Biochemist: What surface does this 75-residue minibinder cover on its target, a bacterial NmrA-like domain-containing protein?

The target sequence is: MGTSKELVLVTGAGGKLGRLAVEYLLDHYEGPIAATTRQPEKLMDLTDRGVIVRQADFDLPDKLDDAFADAKRLLLVSTDTLEVPGQRIKQHNNALKAALKAGVQHIVYTSFFNPEPGTANVTAGDHFSTEEAIKNSGFSYTILRNNLYSENILQSLTHTVATGQYTAAIGEGKIAYVTRNDCAIAAAAALAFPSPENRTMNLTGPKALSGHDIANILGEIAKKRIEYVPQQTPQLVAVYESFNLPKVVAEALASFDTASANGEYAQLSTAFQELTGNVPTSTNQFLQDNFWNNVNICW

The starting binder is: SMSEEEKKALYRLWIYLLRKLRALAKKAKKRGDKKTYQLLMNVIKQLKKNGIDLLVMYATSIIIAMVEEYFEKQD

Here is the predicted structure of the unmutated complex.
Amino acid sequence: MGTSKELVLVTGAGGKLGRLAVEYLLDHYEGPIAATTRQPEKLMDLTDRGVIVRQADFDLPDKLDDAFADAKRLLLVSTDTLEVPGQRIKQHNNALKAALKAGVQHIVYTSFFNPEPGTANVTAGDHFSTEEAIKNSGFSYTILRNNLYSENILQSLTHTVATGQYTAAIGEGKIAYVTRNDCAIAAAAALAFPSPENRTMNLTGPKALSGHDIANILGEIAKKRIEYVPQQTPQLVAVYESFNLPKVVAEALASFDTASANGEYAQLSTAFQELTGNVPTSTNQFLQDNFWNNVNICW
Amino acid sequence: SMSEEEKKALYRLWIYLLRKLRALAKKAKKRGDKKTYQLLMNVIKQLKKNGIDLLVMYATSIIIAMVEEYFEKQD
């Protein structure tokens, strides 16, 4: 006989954030854990470790009732779509309806940083609409507004080493990057140990960094002179349009860069420490730990 | 002006990006995902047309990361 604890459920467990959240719960939560995915056969290692893996597809609302059965707290990991905006909100509304029907009492939601109207980031509206839906649905909630992931910088490493130039379209803006792993830990901690109060929190790492700061960090690690070379947003939009993306989609992709250049992502928070009791991983440390594994220059 | 070493490194990156795009396009085709497949084929076309163009290669990396995350969340 173990300790009787409420069933917690993690959506999107096939994705990186959701999987990391389940791993944290396995280490820190003594109650039962459910995880949902479109393809449960790919998570059988979690089943071997005692996780209840269930099939879920947010586009198929009739099947979500079984997927969310008996869950008392639910981590809604925000969905991704290649089309912007609006598609995410339908999937999230299907999930919220199923959660309410299942008797879920607390929602943890992975939102995005500064999503309110007026942001340059045109993709943020789906997050803001989902936040409003959660607030109006009778759940208690923890809404985590994740900043840009430190992992996104890894996408530039091979180019940066090859050229000595770190390129991004962020002007002189500073970004309080947070690691994906820390976002997952914060979400899992909120799920396992909820506050009695409703919370909407900005989630950041410990330091706001400019393109110049990132270039300097990479240069120290690579022992190579690396300079920041800012790209122009209209030229980036034109390249996306050349891929046959509609102009509205191309502009939406570039709008993350515009918001960054405007300084919309520079504000620091202590939310990670408040939720976990630990200091978040710095982008400097993250890059030191991950640099050489992610440089893909092969001859 | 780029050195010969820099051009060679950019060509290696260009080949790498094409390989990634082709692998993802094959995965999209296997899944019956026509929109993603067509996007990836358009990116391949532009990457081939423009060669070691820094901005095209940068945008390509962003698309690759988006598609990889999209596929992982559907798995």

Structural biologist: A broad one. Binder helix 1 lies against the target helix bearing His159 and Thr163, and the tail ending in Trp299. Helices 2 and 3 share a hydrophobic patch around target Phe243, and the binder's C-terminal end reaches charged residues, including target Lys16 and Asp80. All structures and effects here come from computation, not measurement.

Biochemist: With that binder as the baseline, what does Ala9Ser do?

Structural biologist: The predicted effect is strongly positive. In helix 1, alanine rests against target Ala162, whereas serine meets Trp299. Binder Leu13 now reaches target Ala162, and binder Tyr16 reaches target Thr158, suggesting that the small polar residue lets the helix settle better. This mutant becomes the baseline.

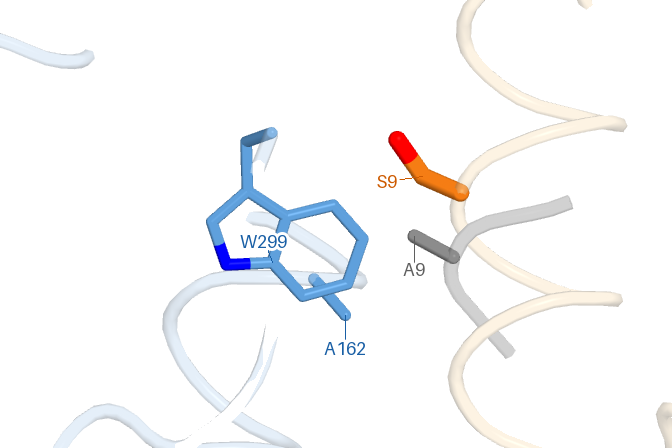
Ala9Ser beside target Ala162 and Trp299, with the old side chain gray, the new one orange and target residues blue. Here and below, any dashes link polar atoms that lie close in one sampled model; the text follows the consensus of the predictions, so the two can differ.

Biochemist: What about Met66Gln, in helix 3?

Structural biologist: It is expected to reduce affinity sharply. Methionine sits against target Leu253, while glutamine only grazes Leu253, Thr81 and Leu82. A polar amide probably suits these leucines poorly.

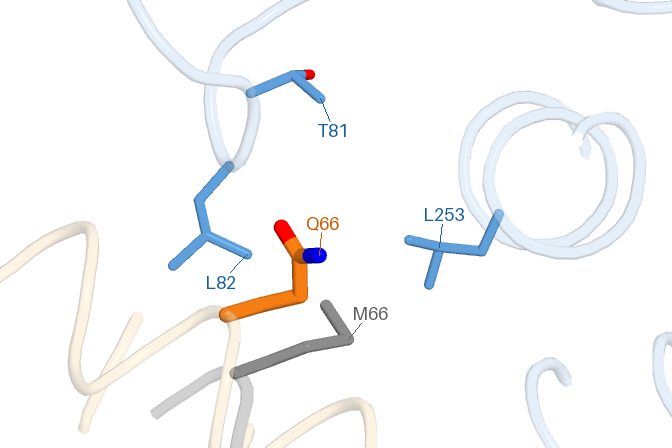
Met66Gln with target Thr81, Leu82 and Leu253.

Biochemist: And Tyr16Met, in helix 1?

Structural biologist: The predicted effect is strongly negative. Tyrosine contacts target Thr158, Asn296 and Ile297, and hydrogen-bonds to Asn296. Methionine meets Cys298 instead, so losing the broad ring and its hydroxyl is the likely cost.

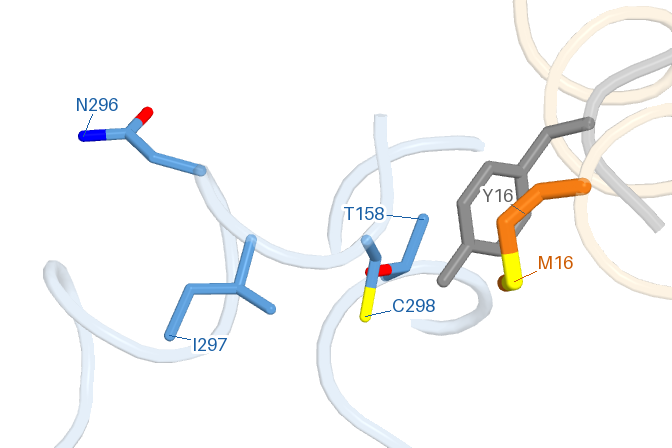
Tyr16Met with target Thr158, Asn296, Ile297 and Cys298.

Biochemist: How does Ile62Val fare?

Structural biologist: A large reduction in affinity is expected. This helix 3 isoleucine only brushes target Gln155, Ser156 and Tyr240, and the shorter valine no longer reaches Ser156. Such light contacts hardly explain the result, though binder Val56 also loses target Phe243.

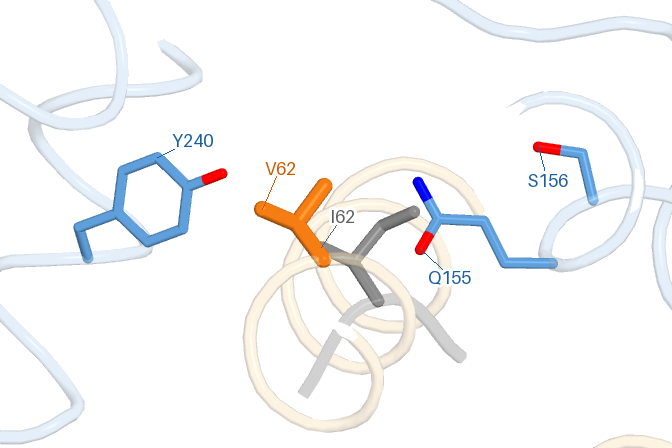
Ile62Val near target Gln155, Ser156 and Tyr240.

Biochemist: What happens with Gln74Leu, at the end of helix 3?

Structural biologist: It is predicted to reduce affinity greatly. Leucine keeps the backbone hydrogen bond to target Gln39 and adds packing against Arg38. Far away, however, binder Leu13 and Tyr16 lose contacts, which may reflect a shift of the whole binder.

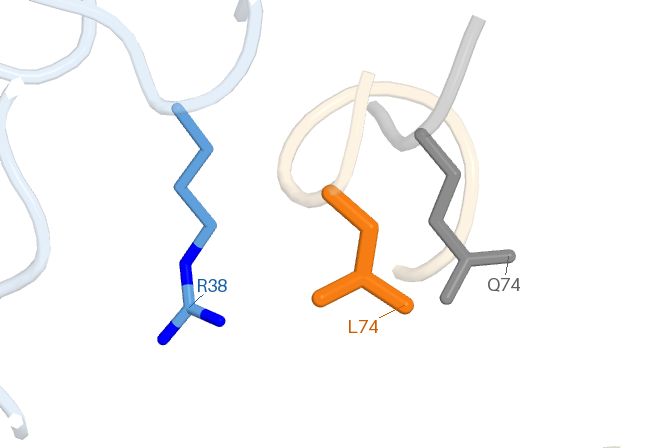
Gln74Leu beside target Arg38.

Biochemist: And Leu54Ile, early in that helix?

Structural biologist: The predicted effect is negative. Leucine lies against target Thr163, and its backbone hydrogen-bonds to His159. Isoleucine gives up both for contact with target Thr167, perhaps because branching near the backbone changes its fit.

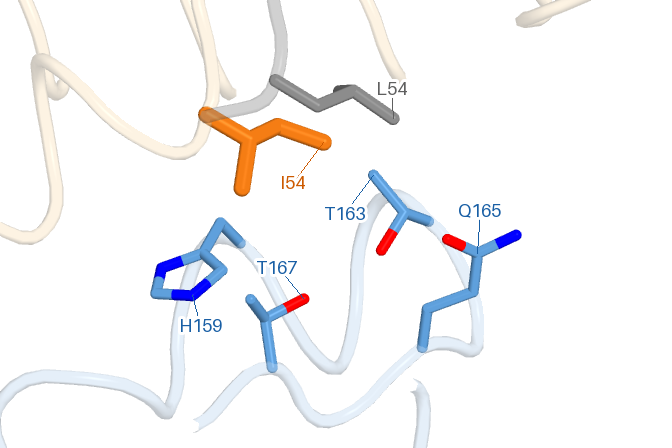
Leu54Ile with target His159, Thr163, Gln165 and Thr167.

Biochemist: What does Gln74Arg do?

Structural biologist: Affinity is expected to fall steeply. The backbone hydrogen bond moves from target Gln39 to Arg38, and the new arginine presses against that like charge. Repulsion may contribute, but helix 1 loses contacts just as with leucine here, suggesting a shared cause.

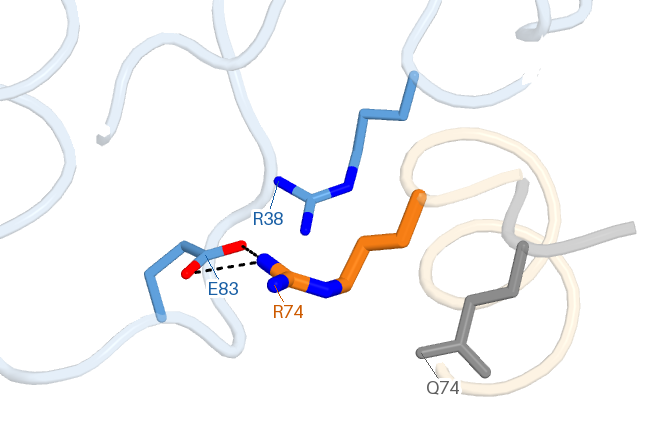
Gln74Arg near target Arg38 and Glu83.

Biochemist: How about Leu55Asn?

Structural biologist: Its predicted effect is strongly negative. This helix 3 leucine nestles against target Gln231, Gln235 and Val239, which asparagine scarcely reaches. The shorter, polar side chain presumably cannot replace that nonpolar packing.

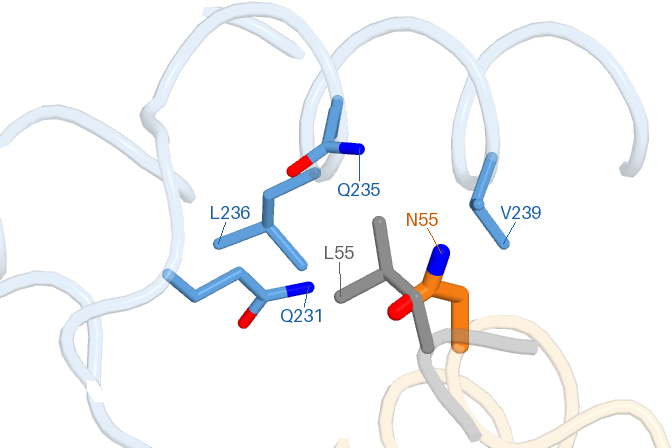
Leu55Asn with target Gln231, Gln235, Leu236 and Val239.

Biochemist: And Leu10His, in helix 1?

Structural biologist: The predicted effect is neutral. Histidine leans on target Thr163 just as leucine does, so this contact seems to tolerate a polar ring. The baseline still carries only Ala9Ser.

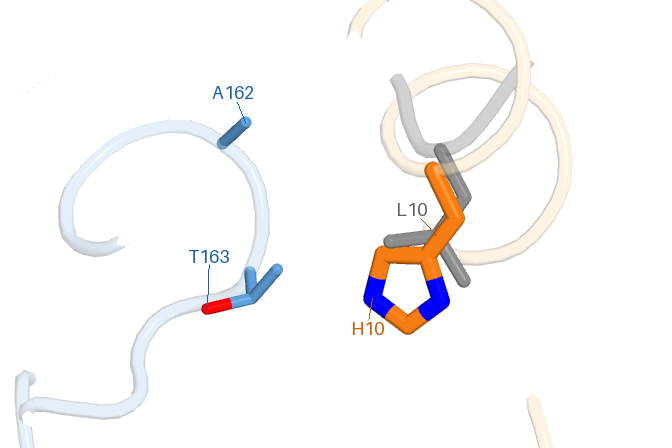
Leu10His beside target Ala162 and Thr163.

Biochemist: What comes of Leu54Lys?

Structural biologist: It is expected to enhance affinity. Lysine preserves both the backbone hydrogen bond to target His159 and the packing against Thr163. Its methylene chain may stand in for leucine while its amine stays solvated, though the unchanged contacts leave the gain unexplained. The baseline is now Ala9Ser + Leu54Lys.

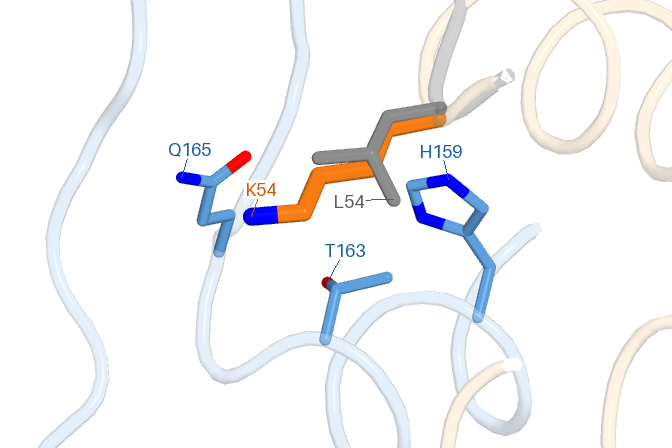
Leu54Lys with target His159, Thr163 and Gln165.

Biochemist: On that baseline, what does Gln74Thr do?

Structural biologist: Predicted affinity is essentially unchanged. In this baseline, glutamine's backbone hydrogen-bonds to target Gln39 and Lys42, and threonine keeps the Gln39 bond. Unlike leucine and arginine, it leaves helix 1's contacts intact, which may explain the tolerance. Glutamine stays.

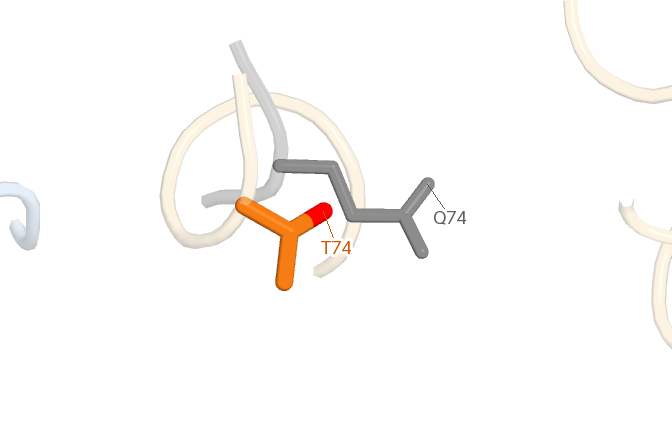
Gln74Thr, with no target residue close enough to be drawn.

Biochemist: What about Leu39Ala, in helix 2?

Structural biologist: No real change in affinity is expected. Leucine's packing against target Leu245 disappears, alanine merely skims target Phe243, and binder Asn42 loses its hydrogen bond to that residue's backbone. These interactions appear dispensable, but the substitution is not kept.

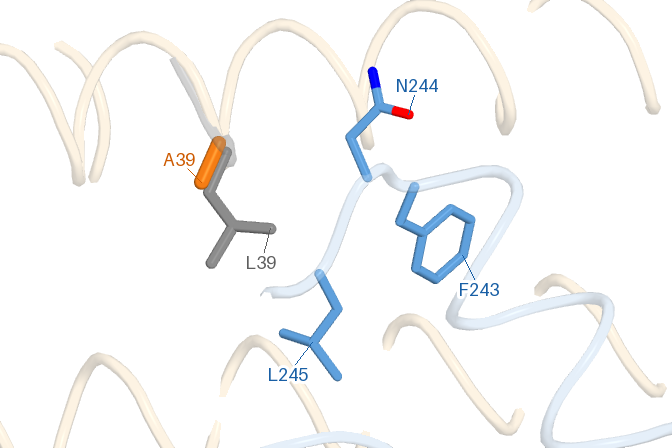
Leu39Ala near target Phe243, Asn244 and Leu245.

Biochemist: And Met57Ile, in helix 3?

Structural biologist: The predicted effect is large and negative. Isoleucine packs against target His159, which methionine hardly touches, but binder Ser9, Leu13 and Tyr16 all lose contacts with that target helix. The branched side chain may be nudging helix 1 out of place.

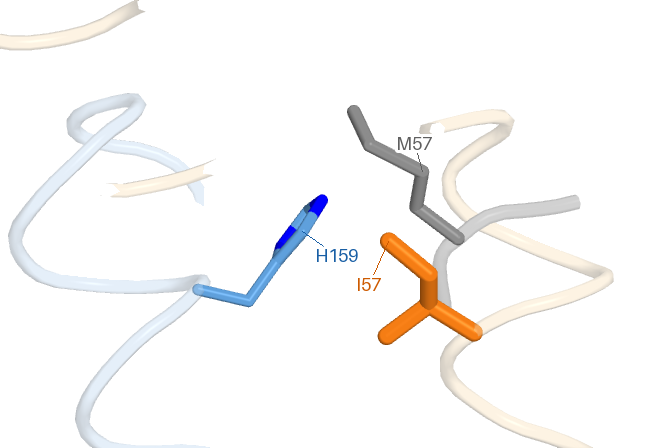
Met57Ile beside target His159.

Biochemist: How does Arg12Ala compare with the baseline?

Structural biologist: They are about level in predicted affinity. This helix 1 arginine lies against target Trp299, while alanine makes only glancing contact with Trp299 and Ile297. The long side chain apparently adds little, and the baseline stands.

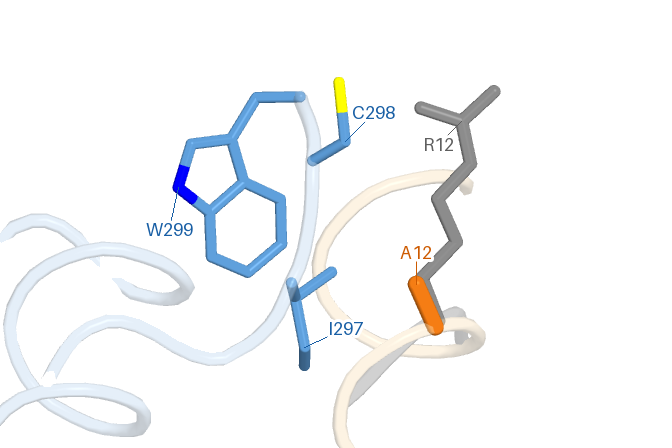
Arg12Ala with target Ile297, Cys298 and Trp299.

Biochemist: What does Ala65Met do?

Structural biologist: It is expected to reduce affinity substantially. Alanine in helix 3 sits against target Gln155, and methionine reaches Asn152 as well. Yet binder Ser9 and Lys54 lose their hydrogen bonds to the target, so the added bulk probably disturbs the wider fit.

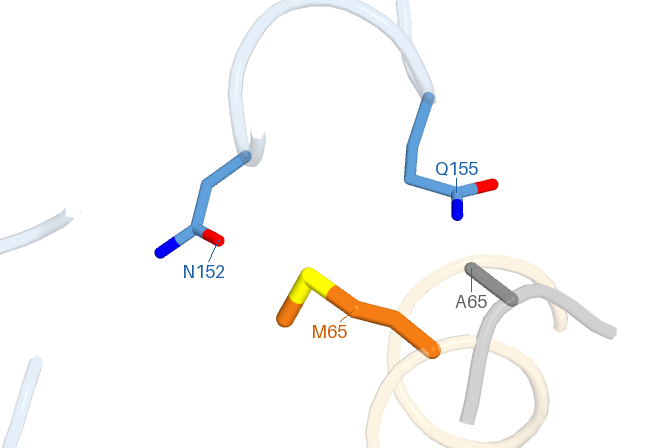
Ala65Met beside target Asn152 and Gln155.

Biochemist: And Glu69Pro?

Structural biologist: The predicted effect is roughly neutral. Glutamate forms a salt bridge with target Arg180, whereas proline has no consistent partner. Proline also tends to disrupt helices, so the contacts do not explain this tolerance in helix 3. Glutamate is retained.

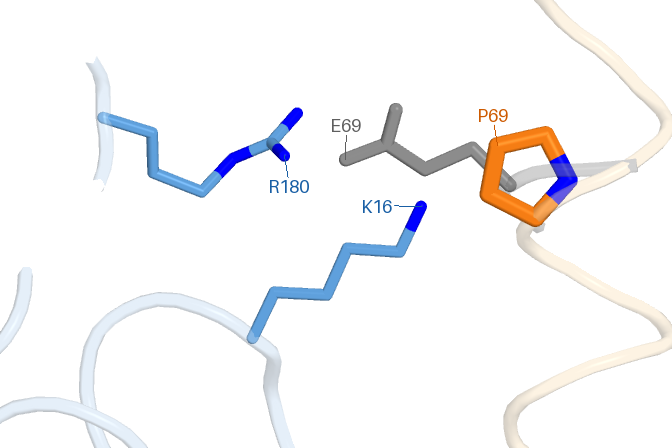
Glu69Pro near target Lys16 and Arg180.

Biochemist: What about Lys54Arg?

Structural biologist: Reduced affinity is predicted. Arginine keeps the backbone bond to target His159, packs against that histidine and hydrogen-bonds to Gln165, but it leaves Thr163. Isoleucine also leaves target Thr163, which suggests that this packing matters and positive charge alone is insufficient.

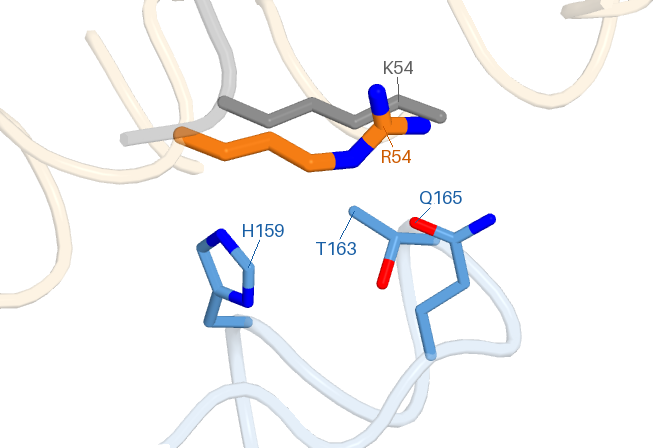
Lys54Arg with target His159, Thr163 and Gln165.

Biochemist: Which design comes out best overall?

Structural biologist: Ala9Ser + Leu54Lys, which is expected to enhance affinity greatly over the start. In its confidently modelled interface, binder Ser9 hydrogen-bonds to the backbone of target Ala162.

Its sequence is: SMSEEEKKSLYRLWIYLLRKLRALAKKAKKRGDKKTYQLLMNVIKQLKKNGIDKLVMYATSIIIAMVEEYFEKQD

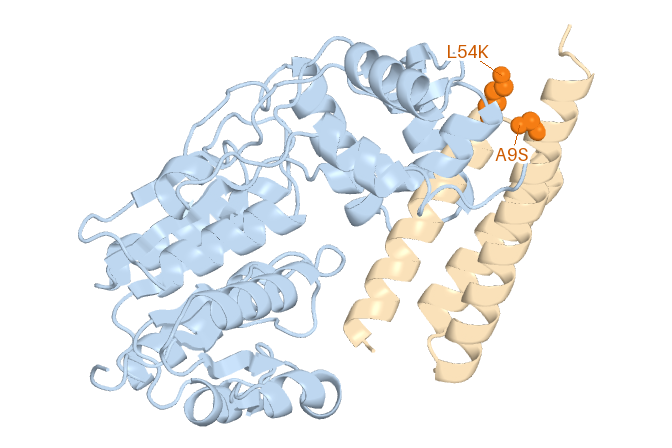
The whole final complex, with the target pale blue, the binder pale orange and the Ala9Ser + Leu54Lys side chains as orange spheres.

Biochemist: So what does this target want from a binder?

Structural biologist: In helix 1, the predictions favor a small hydroxyl side chain at position 9, near target Ala162, and tyrosine at 16, against target Asn296. In helix 3, they favor lysine at 54 lying along target Thr163, and nonpolar packing from Leu55 and Met66 against target Val239 and Leu253, respectively. They also favor keeping binder Met57 and Ile62 despite their light contacts, a small residue at 65, and glutamine or threonine at 74. Binder positions 10, 12, 39 and 69 each tolerate the substitution tried.

The changes they disfavor are polar amides at 55 or 66, methionine at 16 or 65, isoleucine or arginine at 54, isoleucine at 57, valine at 62, and leucine or arginine at 74. Several of these gain a local contact while losing others far away, so each substitution is best judged across the whole interface.